# Side-chain choices in a minibinder for phosphoheptose isomerase

The target is phosphoheptose isomerase, an enzyme of bacterial heptose synthesis. Its site is a mostly helical surface, where a hydrophobic patch lies among charged side chains and exposed backbone groups.

Target sequence: MTDPEKEADKYLKKVADTINKIDRKKIAQLTDLMLTTYQKNGTIYIFGNGGSAANASHMTGDIIKDYSYGRKKRFKAICLSDNTPALMAYANDVSYEDVFVEQLKNFLDKDDLVIGISGSGNSMNVVKALLYAKEKGAKTVAFCGFDGGKIRGIADLALHAEINDMEVSEDVHLALAHCAKRIISKKIPPEK

Starting binder sequence: SERSPRLGKPTPEDLAIDARADAVMDRMYPMHARLKDETDASPEEIERQMRELARLLFRLEESIFAGDNAAIRALIAESEAFLAELEAEEQ

Predicted structure:
């Protein structure tokens, strides 16, 4: 018989253990890339599928609001998972593999930052968008789980939840995003 | 240019060209990590190599989707030459 208390302990321990293994230098490097993009007036693009789309949207909202409110110079961020008409049109008329990269073609500049989120690291719409961004000279970050997949190697920086578990990976990724948010808030407190 | 997948059933030639492209891409995807971790090249040269690898991979993916056999063949040749160049530097 399933024991709910043992199952809860088992899951929560997996999350905690995976978080504790994250290399703190990678988190620092992420904040440095975000700050450099901010200093250059670049835009931060964030995207993913499913639960990673929710994470991308959450991260984007935090960047737009929590780090920008009260500043004269504000962070610019766009979640490429948020525009339902664009996603549906590209998925229907072109390919689901192209739903993110085609949006980058409208906006991407070499001074921008591109953050792709894929638990497996092999979601082709994330892979293609990161390849495109890298070809164009923009800085790239991967949030990945499992063995990291293709995007771990492609990106300039990888935030890798080293666990063969999709939900644990997604929980860890959001925790890292909030950690980066707190670090940035302390490094450059709002002027007003 | 029109984004047109292979119309109807792929020909034996289409399947062969796609398979060659897949084999080359399978060699190239792991190269990103190897370049970051296992080379003595300068940071600037690593960046150049990683950008070129990304360009070739992206263009191969696009050309396969479009069914553009001439572009696929050209990109396979470029990719093989680039991989050979990287392997020679390991000497």
């Amino acid at each position: 018989m399933t024991d709910p208390e043992k199952e809860a302990d088992k899951y929560l321990k997996k999350v905690a253990d995976t978080i504790n293994k994250i290399d703190r230098k990678k988190i620092a490097q992420l904040t440095d890339l975000m700050l450099t993009t901010y200093q250059k007036n670049g835009t931060i693009y964030i995207f993913g599928n499913g639960g990673s789309a929710a994470n991308a949207s959450h991260m984007t909202g935090d960047i737009i609001k929590d780090y920008s409110y009260g500043r004269k110079k504000r962070f610019k961020a766009i979640c490429l998972s948020d525009n339902t008409p664009a996603l549906m049109a590209y998925a229907n008329d072109v390919s689901y593999e192209d739903v993110f990269v085609e949006q980058l073609k409208n906006f991407l500049d070499k001074d921008d930052l591109v953050i792709g989120i894929s638990g497996s690291g092999n979601s082709m719409n994330v892979v293609k968008a990161l390849l495109y961004a890298k070809e164009k000279g923009a800085k790239t970050v991967a949030f990945c789980g499992f063995d990291g997949g293709k995007i771990r190697g492609i990106a300039d920086l990888a935030l890798h939840a080293e666990i063969n578990d999709m939900e644990v990976s997604e929980d860890v990724h959001l925790a890292l995003a909030h950690c980066a948010k707190r670090i940035i808030s302390k490094k450059i407190p709002p002027e007003k | 240019s029109e984004r047109s997948p292979r119309l109807g059933k792929p020909t034996p030639e289409d399947l062969a060209i796609d398979a060659r492209a897949d084999a080359v891409m399978d060699r190239m995807y792991p190269m990103h990590a190897r370049l970051k971790d296992e080379t003595d090249a300068s940071p600037e040269e690593i960046e150049r190599q990683m950008r070129e690898l990304a360009r070739l991979l992206f263009r191969l993916e696009e050309s396969i989707f479009a069914g553009d056999n001439a572009a696929i063949r050209a990109l396979i040749a470029e990719s093989e030459a680039f991989l050979a160049e990287l392997e020679a530097e390991e000497q």

All structures, and the binding outcomes judged from them, are computed rather than measured. Each mutant is made from and compared with the template, the best design so far. The binder has 91 residues, and every target residue named here is numbered 92 or higher.

## A54F

What happens when A54F puts a ring on the binder's second helix? The mutant scores far below the template. Ala54 rests against the target's Leu131 and Lys134, whereas with Phe54 the binder cannot be placed reliably. There is probably too little room for the ring.

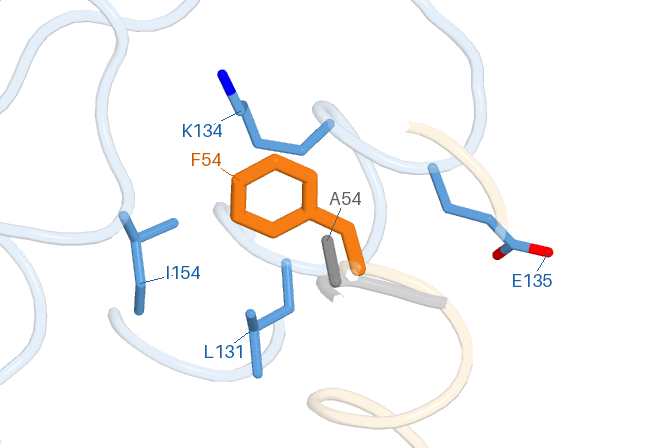
A54F with Leu131, Lys134 and Glu135, showing the old side chain in gray, the new one in orange and target residues in blue. Dashes in these pictures mark polar contacts in a single prediction; the text follows the consensus of the predictions, so the two can differ.

## R51N

How does R51N, a turn earlier, fare? It is predicted to diminish binding. Arg51 hydrogen-bonds to the backbone of the target's Glu135, while Asn51 only grazes Lys134. Asparagine can donate hydrogen bonds too, but seems too short to make this one.

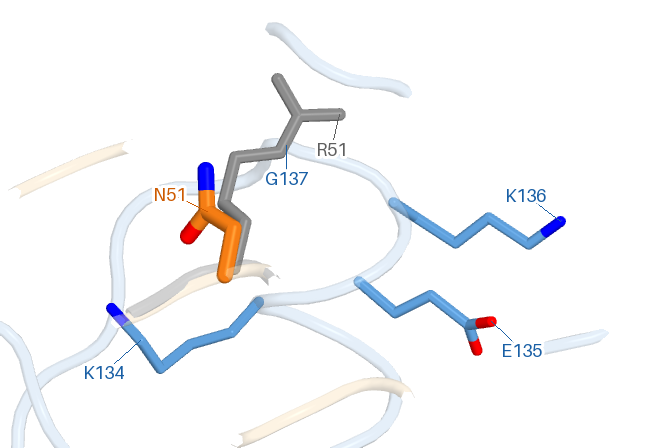
R51N beside target residues Lys134, Glu135 and Gly137.

## A54D/L57W

What does A54D/L57W do to the second helix? The calculation strongly disfavors it. Ala54 and Leu57 both lean on the target's Leu131, and the mutant has no dependable bound arrangement. Burying a charge or crowding the patch with tryptophan could each be responsible.

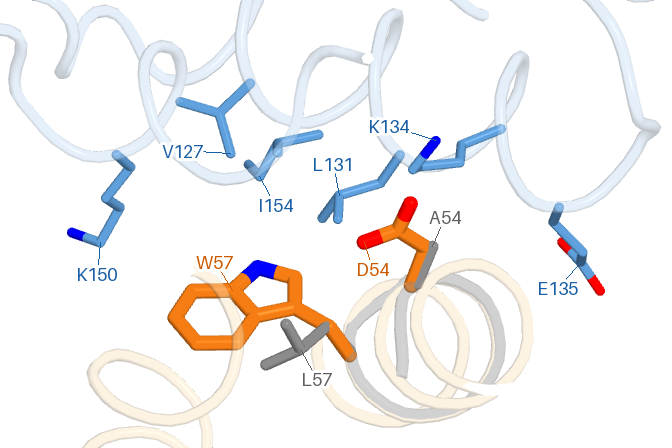
A54D/L57W laid onto the template's pose, near target residues Val127, Leu131 and Lys134.

## M50R

How does M50R, which adds a positive charge to the second helix, compare? It is predicted to boost binding. Met50 simply lies against the target's Lys134. Arg50 hydrogen-bonds to the backbone of Gly153 and Ile154 and forms a salt bridge with Asp156, while the binder's Glu47 gains one with Lys134. These links apparently outweigh the repulsion between Arg50 and Lys134. M50R joins the template.

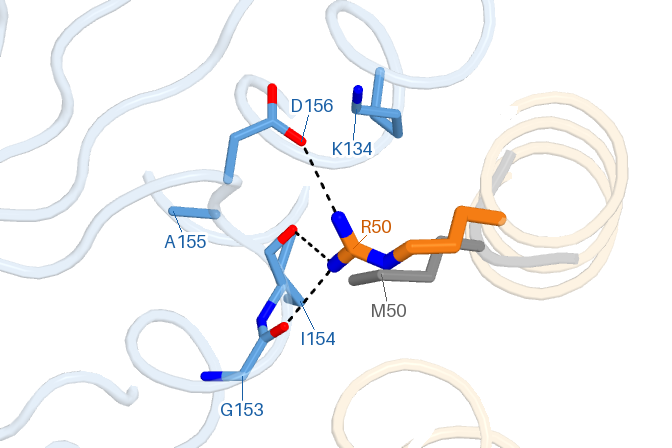
M50R with target residues Lys134, Gly153, Ile154 and Asp156.

## A54T

What follows from the modest enlargement A54T? The mutant comes out far behind in the prediction. Ala54 now nestles against the target's Leu131, Lys134 and Glu135, and threonine leaves no trustworthy model of the complex. Together with A54F, this suggests a space too tight even for a small branched side chain.

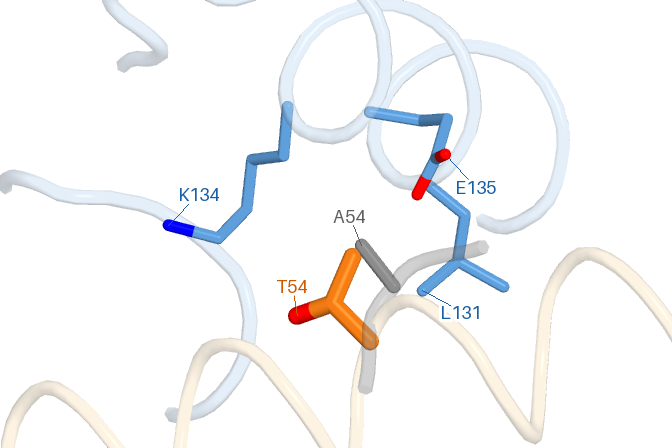
A54T facing target residues Leu131, Lys134 and Glu135.

## R51Q

What is the effect of R51Q? It is predicted to be tolerated, with no clear gain, so Arg51 stays. Like arginine, Gln51 touches the target's Lys134 and Gly137 and hydrogen-bonds to the Glu135 backbone. Glutamine is one carbon longer than asparagine, so reach appears to matter more here than charge.

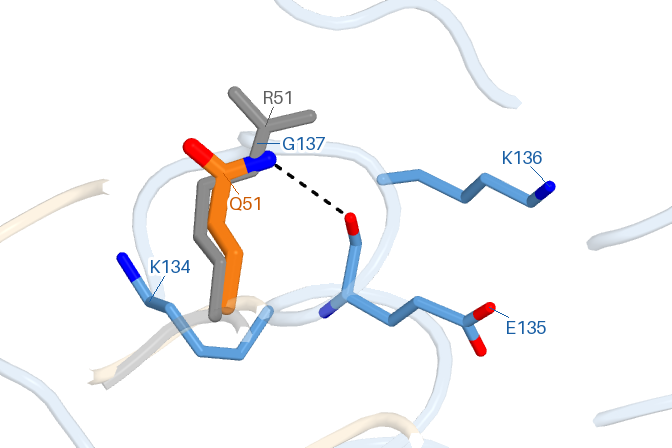
R51Q alongside target residues Lys134, Glu135 and Gly137.

## A33G

Where does A33G, in the first helix, leave the design? It scores about level with the template, which keeps Ala33. The alanine methyl meets the target's Gly153, and glycine hardly reaches it. That small contact seems to contribute little.

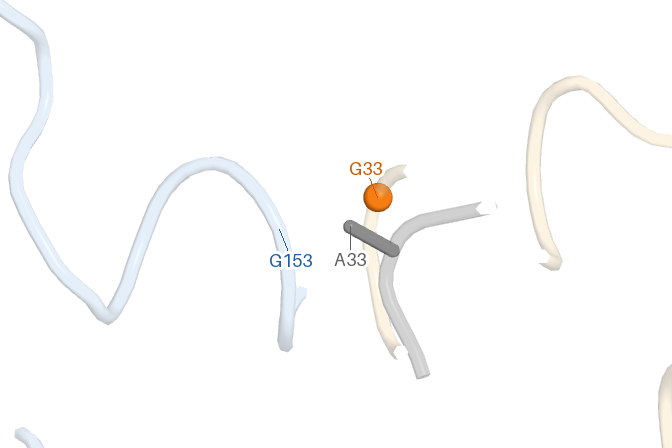
A33G opposite the target's Gly153.

## R55P/R59Y

What if R55P/R59Y replaces two arginines of the second helix? The pair is predicted to be severely damaging. Arg55 lies against the target's Glu135 and Arg59 forms a salt bridge with it, but the mutant's placement is uncertain. Proline may disrupt the helix, and tyrosine cannot supply the charge. Their shares of the loss cannot be separated.

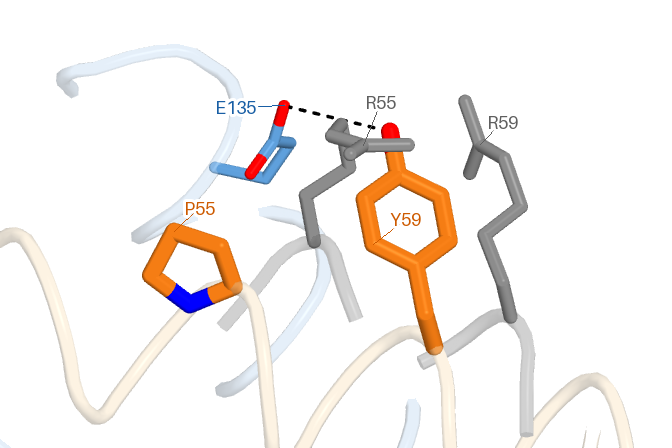
R55P/R59Y with the target's Glu135.

## H32Y/K36L

How does the first helix respond to H32Y/K36L? Predicted binding diminishes sharply. Tyr32 keeps histidine's contact with the target's Ile154 and adds Gly153. Leu36 makes no lasting contact, whereas Lys36 hydrogen-bonds to the backbone of Arg152 and Ala155. The salt bridge from the binder's Arg50 to Asp156 also disappears. Lost polar links are a plausible cause, though neither mutation is tested alone.

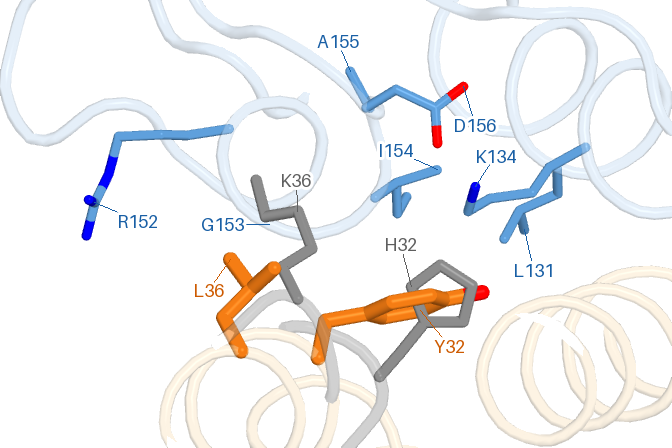
H32Y/K36L near the target stretch from Arg152 to Asp156.

## L57K/E61D

What comes of L57K/E61D in the second helix? It scores far below the template. Leu57 covers the target's Leu131, while Glu61 touches Met124 and pairs with Lys150. No convincing complex emerges for the mutant, perhaps because lysine brings charge onto a hydrophobic patch, aspartate has less reach, or both.

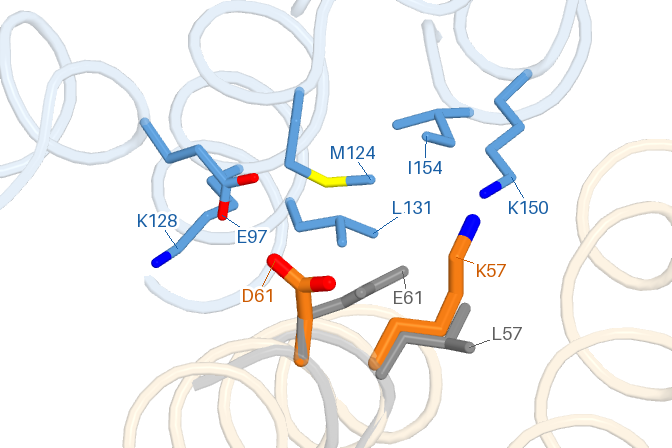
L57K/E61D laid onto the template's pose, with target residues Met124, Leu131 and Lys150.

## R55V/F65L

How is R55V/F65L, on the same helix, judged? It is heavily disfavored by the calculation. Val55 keeps arginine's contact with the target's Glu135, while Leu65 only skims the area around Ser95, where Phe65 rests. Elsewhere, the binder's Arg50 loses its salt bridge and Ala54 loses contact with Leu131. The helix may sit differently as a result of either mutation.

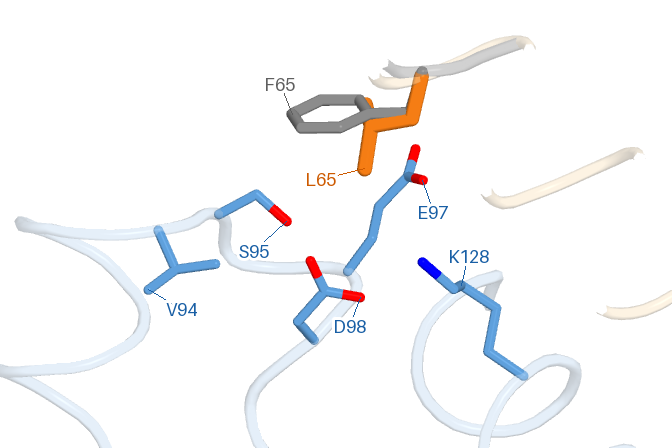
F65L, from R55V/F65L, with target residues Ser95, Glu97, Asp98 and Lys128.

## H32I

What does H32I do in the first helix? It comes out ahead in the prediction and enters the template beside M50R. His32 sits against the target's Ile154, whereas Ile32 merely brushes Gly153, so the contacts do not explain the gain.

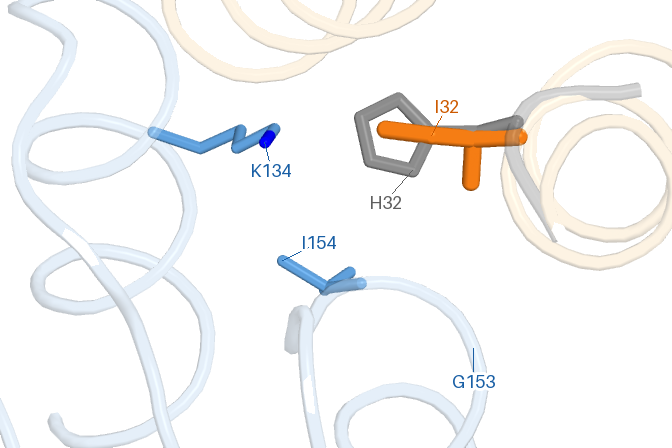
H32I beside target residues Lys134, Gly153 and Ile154.

## I32T/F65L

What about I32T/F65L, with a mutation in each helix? Predicted binding is essentially unchanged, and the template stays. Thr32 settles against the target's Gly153 and Ile154 more fully than isoleucine does, though the binder's Ala33 loses Gly153. Leu65 again loosens the contact with Ser95. This hints that R55V drives the earlier loss, although I32T could be masking a cost of F65L.

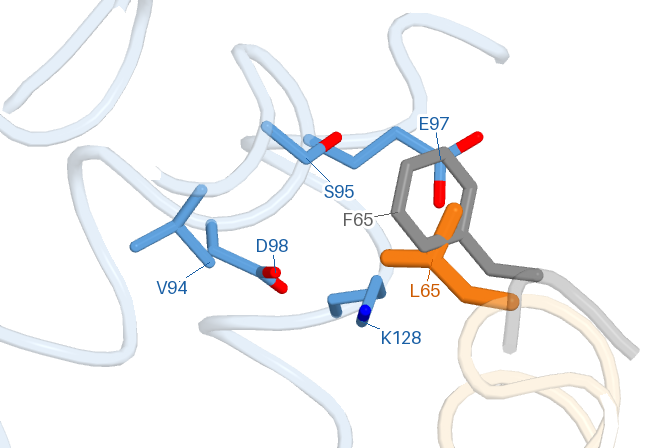
F65L, from I32T/F65L, near target residues Ser95, Glu97, Asp98 and Lys128.

## Y29D/A33T

How does Y29D/A33T, in the first helix, turn out? It is predicted to diminish binding greatly. Tyr29 spreads across the target's Val127, Lys150 and Ile154, and Ala33 meets Gly153, but the mutant finds no well-defined position. Trading a broad ring for a small charged group is a likely cause, though threonine might also crowd position 33.

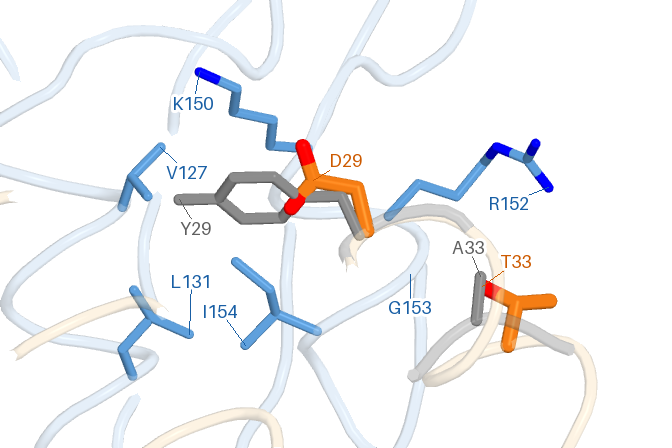
Y29D/A33T laid onto the template's pose, with target residues Val127, Lys150, Gly153 and Ile154.

## R6K/F65G

What results when R6K/F65G alters both the N-terminal loop and the second helix? The pair is predicted to be advantageous, and both mutations are kept. Arg6 has no stable partner on the target, whereas Lys6 hydrogen-bonds to the backbone of Asn92 and Asp93. Gly65 gives up phenylalanine's contact with Ser95. Elsewhere in the binder, Ser1 gains a hydrogen bond to Glu97, Tyr29 reaches Leu131 and Glu61 meets Lys128. Removing the ring may let the loop approach, but neither mutation can be credited alone.

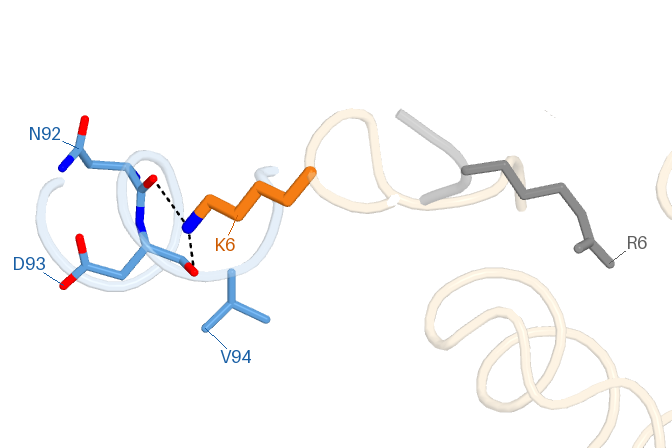
R6K with target residues Asn92, Asp93 and Val94, the old binder laid onto the new pose.

## What the target wants

The best design overall carries R6K/H32I/M50R/F65G. It scores far above the start, and its interface is predicted with confidence.

Final binder sequence: SERSPKLGKPTPEDLAIDARADAVMDRMYPMIARLKDETDASPEEIERQRRELARLLFRLEESIGAGDNAAIRALIAESEAFLAELEAEEQ

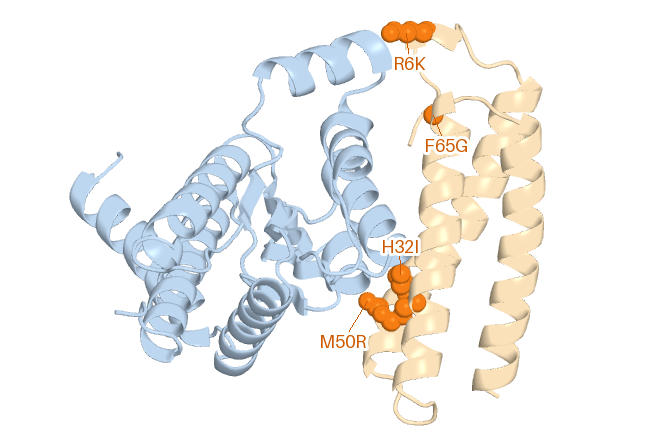
The whole final complex, with the target pale blue, the binder pale orange and the side chains changed by R6K/H32I/M50R/F65G as orange spheres.

The predictions favor a hydrophobic center in which the binder's Tyr29, Ala54, Leu57 and Phe58 surround the target's Leu131, with a very small side chain at 54. Around it, they favor long hydrogen-bond donors that reach the target's backbone: lysine at 36, arginine at 50, and arginine or glutamine at 51. The binder's Glu47, Arg59 and Glu62 add modelled salt bridges to Lys134, Glu135 and Lys105, respectively. At the edges, isoleucine is preferred to histidine at 32, and Lys6 and Gly65 are favored as a pair.

The calculation disfavors enlarging Ala54 or shortening position 51 to asparagine. On the less certain evidence of paired mutations, it also argues against charge at 29 or 57, leucine at 36, and proline or valine at 55.